# Refining a nanobody against a coral crystallin-domain protein

The starting design was a 120-residue nanobody directed at a beta/gamma crystallin "Greek key" domain-containing protein from Pocillopora. The target chain shown may be a single domain of that protein.

Target: MPRALLNCGTSMADLAVSLHQEEEYQPPNGQLVKDDTPDLAAINLPIGARSIKVGRAAGGWKVFSKVNYQGNTGTVEQGKNYPNPKEMGLERDQAVMSLKRHGS

Starting nanobody: QVQLQESGGGLVQPGGSLRLSCTASESISGIGLMGWYRQISGKERELVARIIIRNGITDYSDSVKGRFTITRDNTKNTVYLQMNSLKRGDTAVYYCNAERVRDGRFSRIWGQGTQVTVSS

Modelled complex:
Amino acid sequence: MPRALLNCGTSMADLAVSLHQEEEYQPPNGQLVKDDTPDLAAINLPIGARSIKVGRAAGGWKVFSKVNYQGNTGTVEQGKNYPNPKEMGLERDQAVMSLKRHGS
Amino acid sequence: QVQLQESGGGLVQPGGSLRLSCTASESISGIGLMGWYRQISGKERELVARIIIRNGITDYSDSVKGRFTITRDNTKNTVYLQMNSLKRGDTAVYYCNAERVRDGRFSRIWGQGTQVTVSS
Repeated sequence: MPRALLNCGTSMADLAVSLHQEEEYQPPNGQLVKDDTPDLAAINLPIGARSIKVGRAAGGWKVFSKVNYQGNTGTVEQGKNYPNPKEMGLERDQAVMSLKRHGS
Repeated sequence: QVQLQESGGGLVQPGGSLRLSCTASESISGIGLMGWYRQISGKERELVARIIIRNGITDYSDSVKGRFTITRDNTKNTVYLQMNSLKRGDTAVYYCNAERVRDGRFSRIWGQGTQVTVSS
């Protein structure tokens, strides 16, 4: 086993949620967040995220259809990918506009 | 409902210029993204240029970088596409696009399209 594998669990992507504007993880270079994020428009996602990847060590998160943790909500789990808003527990015509860790 | 009205298409010689306009029926300050797509005959609709209305950050396809410029005028509820150094390969129907989240709902709105023809 290469010695570098013992440290791979601490990569930024493993600790983060990757936010993708379009369904099916498009564009593929998602925006990473690791902290509670009240307004995706403020981080240049003006229409939010419609798919996400949750890092394998990122913990669980709540996602929200409006800024400031408002609107419809869904729960997403570490180590899982969610290709559209319905898979996150939102409606298909919604987007994630804010998200925070469970217990925040 | 937001409606988009395009104008400015037409016939132009290679090397020429055109300016497309897209006026929204409501204030664009509540719109997240506006932009232009085009459909070249026989191909799928493709992104040309997008602008984040809030802060003016732009994105361009590689095929138009350096030749096309997207701008916005929030006071006129309008985005523009300045097309310079036009090539025959730019011939297409150009569609204005707006995307927003309002009351937690995502929507994507298209104009009817305007023809741009580059021919000598």

Numbering runs sequentially along each chain, not by an antibody scheme. All structures and changes in binding were predicted by computation, and none was checked experimentally.

The nanobody sat mostly on target loops. In CDR1, L33 packed against target P46 and I47. In CDR2, I52 lay on target N44 and P46, while N55 hydrogen-bonded to N44 and R54 to the backbone of A41. CDR3 set E99, V101 and F106 against target I47, with V101 also reaching M97 and F106 reaching R50. F106 shared a backbone hydrogen bond with target D93, and R105 and R108 formed salt bridges with target D93 and E22, respectively.

Each round made replacements in the best nanobody so far, called the reference, and was compared with it.

## Round 1: G32V

G32 in CDR1, which only grazed target P46 and I47, became valine. Computed binding went down, and the starting design remained the reference.

Valine made no firmer contact, and the interface shifted around it. Binder D103 gained a salt bridge to target K66, among other new contacts, but N55 lost its hydrogen bond to target N44 and V101 left target I47. A branched side chain may have disturbed a loop shape that glycine allowed.

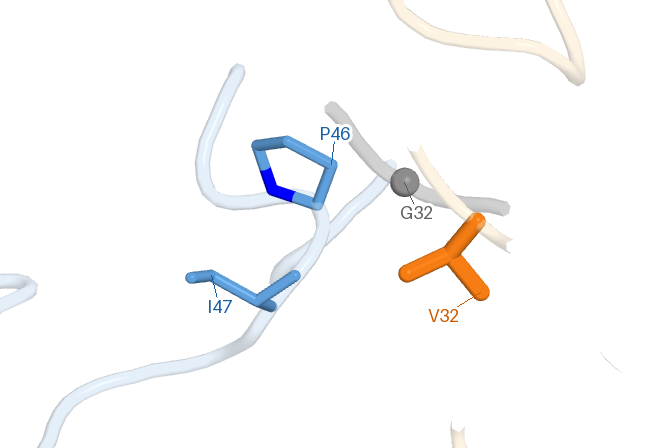
G32V beside target P46 and I47, with the old side chain gray, the new one orange and target residues blue. Each close-up shows one of several predicted models, with close polar atoms joined by dashes; the discussion ignores those that don't recur across predictions.

## Round 2: L33N and R54A

Two replacements removed the leucine that packed on target P46 and I47 and the arginine that bonded to the target's A41 backbone. The variant ranked about level with the reference and was not kept.

N33 hydrogen-bonded to target Q21, while A54 had no lasting contact. Either the new bond offset the losses, or the old contacts were worth little.

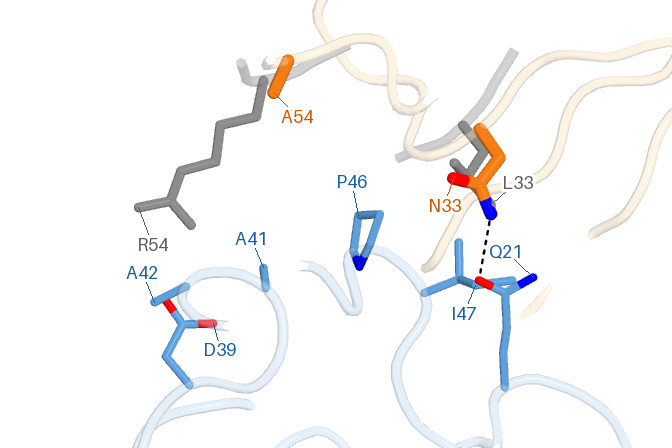
L33N and R54A with target Q21, A41, P46 and I47.

## Round 3: R50K and R100W

The binder's R50, in CDR2, lay at the edge of target Q21 and E22, and its R100, in CDR3, brushed target I47. They became lysine and tryptophan. Computed binding went up, and this variant became the reference.

K50 only skimmed target Q21, and W100 scarcely met target I47, so the contacts did not explain the gain. Neither replacement could be credited alone.

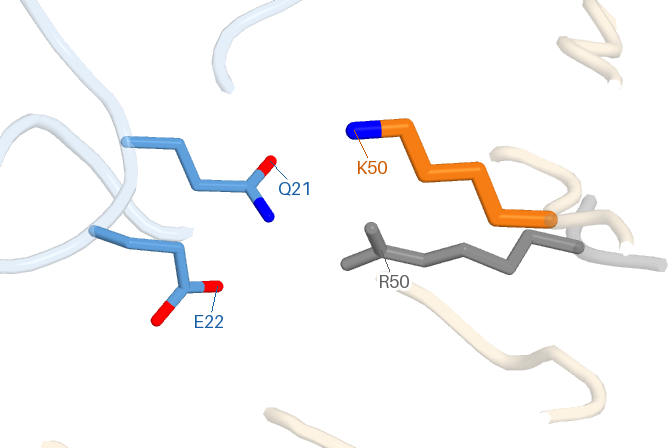
R50K near target Q21 and E22.

## Round 4: G32L

The glycine bordering target P46 and I47 was next exchanged for leucine. This variant ranked far lower and was discarded.

No reliable pose emerged, so its contacts could not be read. With valine also disfavored, position 32 appeared to need either very little bulk or the backbone freedom of glycine.

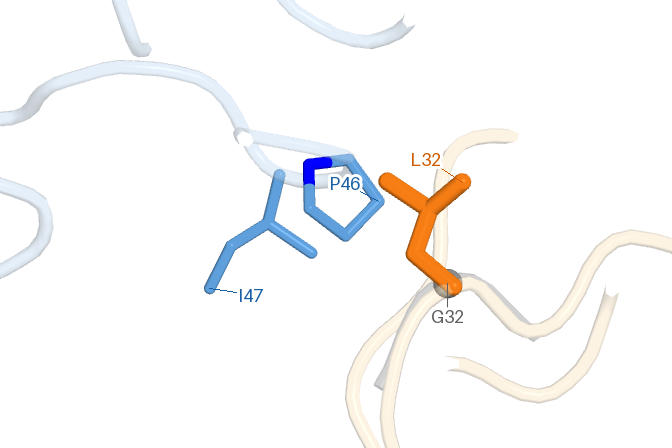
G32L, laid onto the earlier design's pose, beside target P46 and I47.

## Round 5: D103Y

D103 in CDR3, in marginal contact with target K66, was changed to tyrosine. Computed binding fell, leaving the reference unchanged.

Tyrosine touched K66 just as faintly, and the contacts offered no clear cause. A large ring may simply have been awkward at this edge.

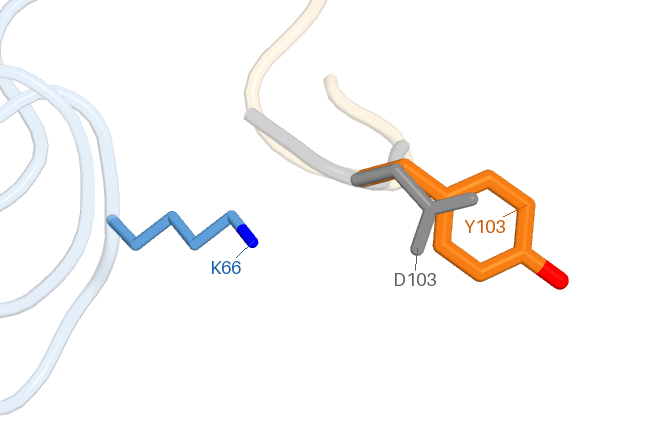
D103Y near target K66.

## Round 6: E99M

E99 in CDR3 packed on target I47 with its carboxylate close to target E22. With methionine in its place, the design ranked higher and became the new reference.

M99 still packed on I47, the like-charge pairing was gone, and binder L33 regained packing on target P46. Methionine probably suited the site because it offered a flexible, nonpolar surface to the isoleucine without repelling the glutamate.

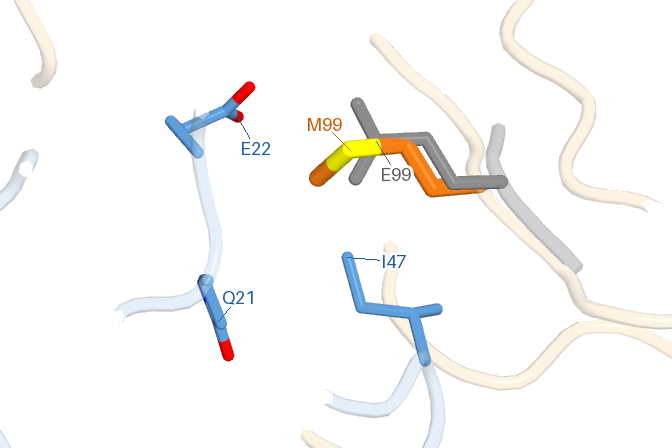
E99M with target Q21, E22 and I47.

## Round 7: G104R

Arginine replaced G104, a CDR3 residue lightly touching target S65, K66, D93, Q94 and A95. Computed binding dropped sharply, and the glycine stayed.

The variant could not be placed on the target with confidence. So many close neighbors suggested little room for a long side chain, and a positive charge beside target K66 may have added to the cost.

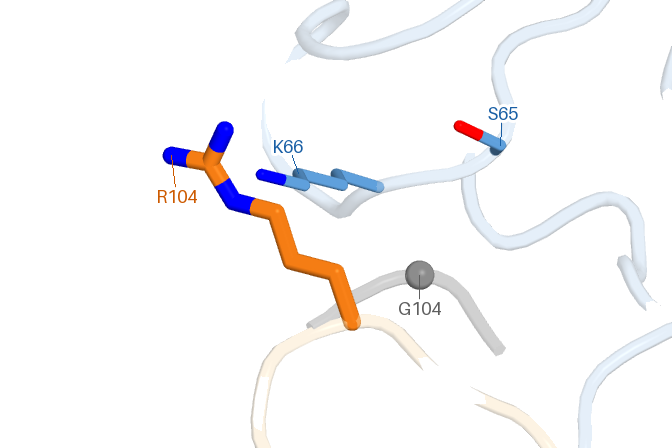
G104R, laid onto the earlier design's pose, near target S65 and K66.

## Round 8: D103S

The aspartate at the fringe of target K66 became serine. Computed binding was essentially unchanged, so the reference stood.

Serine remained barely in reach of K66, and framework Y37 of the binder picked up a hydrogen bond to target E22. Position 103 seemed not to need a negative charge, accepting a small polar residue more readily than tyrosine.

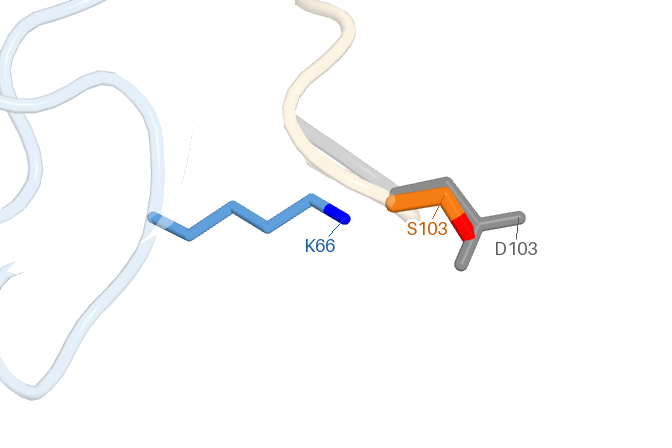
D103S near target K66.

## Round 9: D103S and F106W

The same serine replacement near target K66 was combined with tryptophan at 106. In the reference, F106 packed on target I47, R50 and Q94 and bonded to the D93 backbone. The pair ranked lower and was dropped.

W106 kept the backbone bond and the packing on target R50 and Q94, but traded I47 for A95. Binder L33 also lost its packing on target P46. Since D103S alone had been neutral, the larger ring was the likely cause.

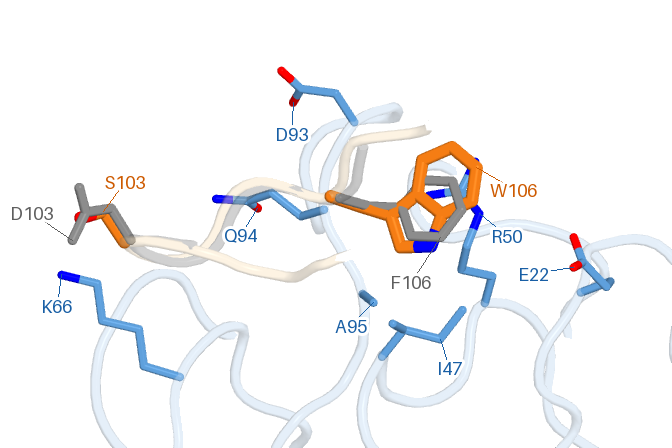
F106W and D103S with target I47, R50, K66, D93, Q94 and A95.

## Round 10: V101L

V101, which rested on target I47 and M97, was lengthened to leucine. Computed binding went down, and valine was retained.

Leucine reached the same partners and binder Y37 bonded to target E22, but L33 came away from target P46 and I47. The extra length may have held CDR1 off the surface.

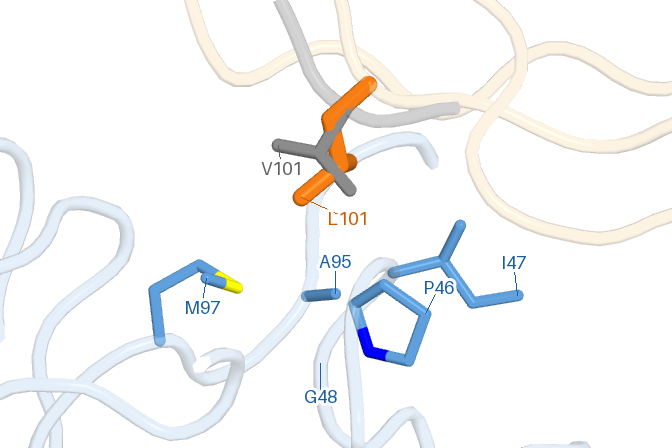
V101L with target P46, I47 and M97.

## Round 11: R105L and F106V

R105 packed against target D93 and formed a salt bridge with it, while F106 covered target I47, R50 and Q94. Exchanging them for leucine and valine gave a lower-ranking design, which was set aside.

L105 still packed on D93 but could not pair with its charge. V106 kept only the backbone bond, and binder L33 lost target I47. Both lost charge pairing and lost packing were plausible causes.

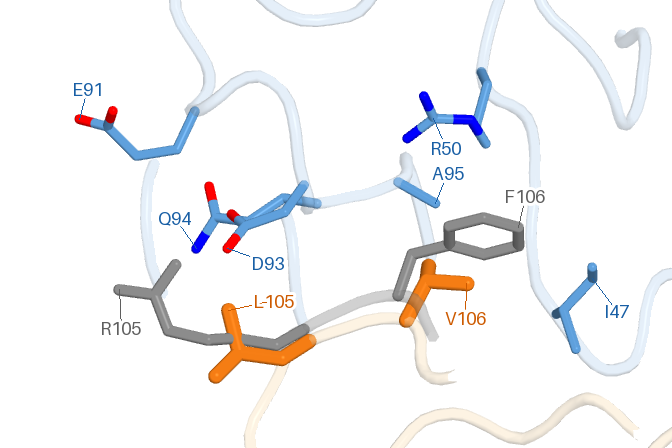
F106V and R105L with target I47, R50, D93 and Q94.

## Round 12: I52L and W100R

I52, lying on target N44 and P46, became leucine, and W100, just touching target I47, reverted to arginine. Computed binding declined, and neither replacement was carried forward.

Both new residues kept their predecessors' contacts, although binder L33 no longer packed on target P46. The result was compatible with tryptophan having helped in round 3, but the altered branching at 52 could equally have been responsible.

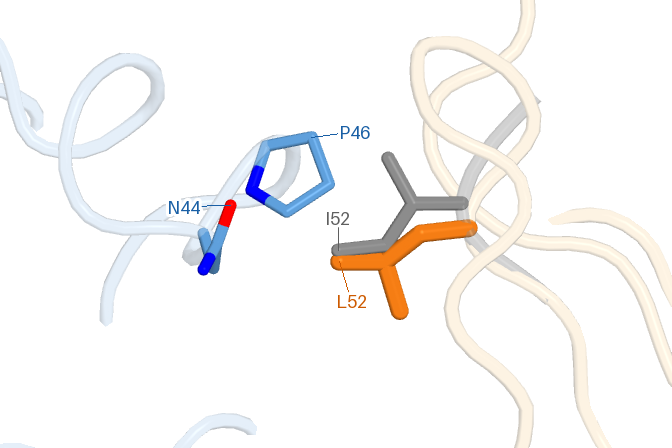
I52L against target N44 and P46.

## Round 13: V101L and F106E

Leucine again replaced the valine on target I47 and M97, now alongside glutamate in place of the phenylalanine on target I47, R50 and Q94. The variant ranked far below the reference and was rejected.

It had no dependable pose. V101L alone had cost less, so glutamate probably deepened the loss. It would have put a charge against nonpolar target I47 and near acidic D93, which the nearby target R50 apparently could not offset.

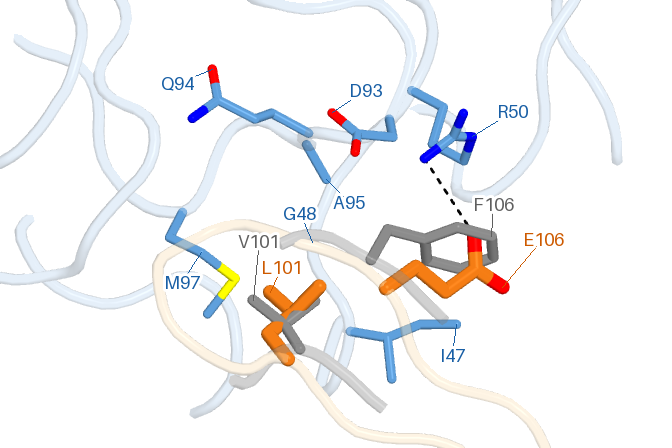
F106E and V101L with target I47, R50, D93, Q94 and M97.

## Round 14: K50S

The binder's K50, in faint contact with target Q21, was shortened to serine. Computed binding rose, making this the reference.

S50 made no persistent target contact. Binder Y37 gained the hydrogen bond to target E22, while L33 gave up its packing on target P46. That bond had also appeared in rounds 8 and 10 without improvement, so it was not a sufficient explanation. Removing a long, charged side chain with no firm partner may have relieved crowding.

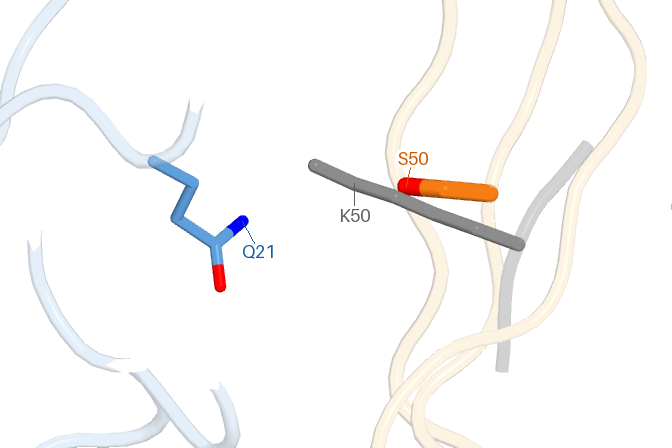
K50S near target Q21.

## Round 15: F106L

Leucine alone replaced F106, the ring packed on target I47, R50 and Q94. Computed binding went down steeply, and phenylalanine was kept.

L106 retained target I47, R50 and the D93 backbone bond but lost Q94. Binder R105 gained a salt bridge to target E91, while R108 came near the like charge of target R50. Every variant that altered 106 had ranked lower, suggesting that the site suited phenylalanine's particular size and flat shape.

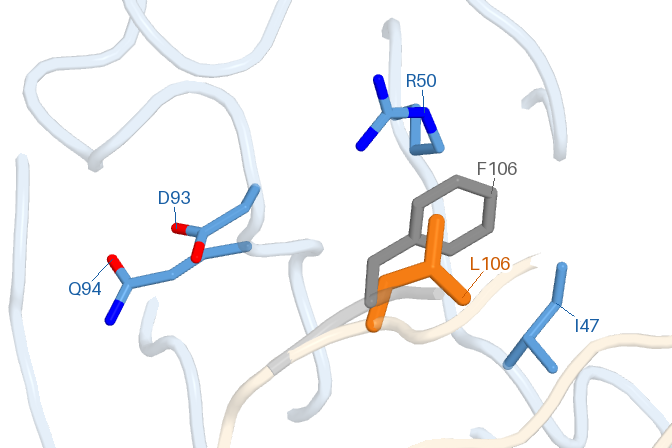
F106L with target I47, R50, D93 and Q94.

## Round 16: I52N and R108D

I52, packed on target N44 and P46, became asparagine, and R108, salt-bridged to target E22, became aspartate. Together they ranked much lower, so the reference held.

N52 hydrogen-bonded to target N44 and still packed on P46, but binder N55 lost its own bond to N44. D108 had no stable contact. New packing of binder I57 on target N44 and a bridge from R105 to target E91 did not compensate. Reversing the charge near target E22 was a plausible cause, though neither replacement was tested separately.

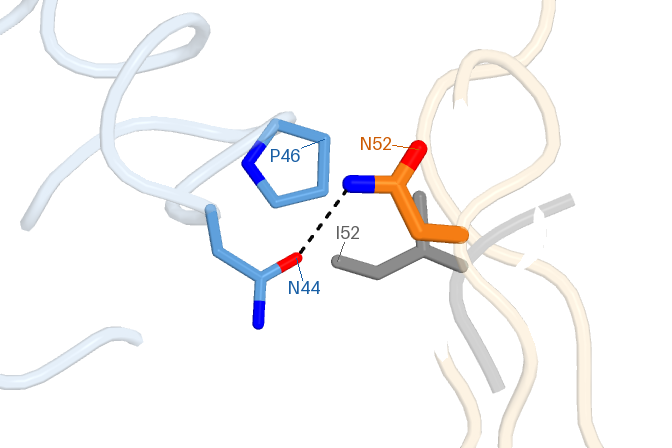
I52N against target N44 and P46.

## The resulting design

The best design came from round 14. It differed from the start by R50S, E99M and R100W, ranked far higher, and had a confidently predicted interface.

Final nanobody: QVQLQESGGGLVQPGGSLRLSCTASESISGIGLMGWYRQISGKERELVASIIIRNGITDYSDSVKGRFTITRDNTKNTVYLQMNSLKRGDTAVYYCNAMWVRDGRFSRIWGQGTQVTVSS

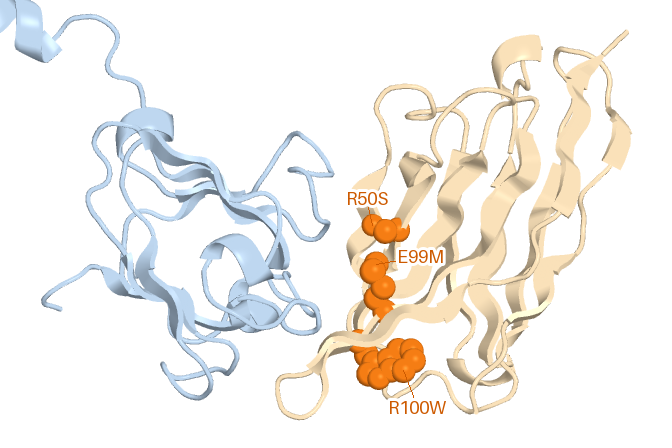
The whole final complex, with the target pale blue, the binder pale orange and side chains that differ from the start as orange spheres.

## What the target wants from a binder

The predictions favored a nonpolar cluster around target I47, supplied by binder L33, M99, V101 and F106. Phenylalanine was the preferred residue at 106, where it also covered target R50 and Q94 and bonded to the D93 backbone. Valine suited 101 better than leucine, and methionine suited 99 better than a glutamate close to target E22. L33 may have been negotiable.

Around this center, the favored design paired binder R105 with target D93, and R108 and Y37 with target E22. Binder I52 and N55 held the target's N44 and P46 loop, and framework L47 packed on target P27. These contacts, like W100, were not tested in isolation.

The predictions also favored staying small where the binder only skirted the target: glycine at 32 and 104, serine at 50, and aspartate or serine at 103. They argued against adding bulk at those positions, enlarging or shrinking the ring at 106, and placing acidic side chains near target E22.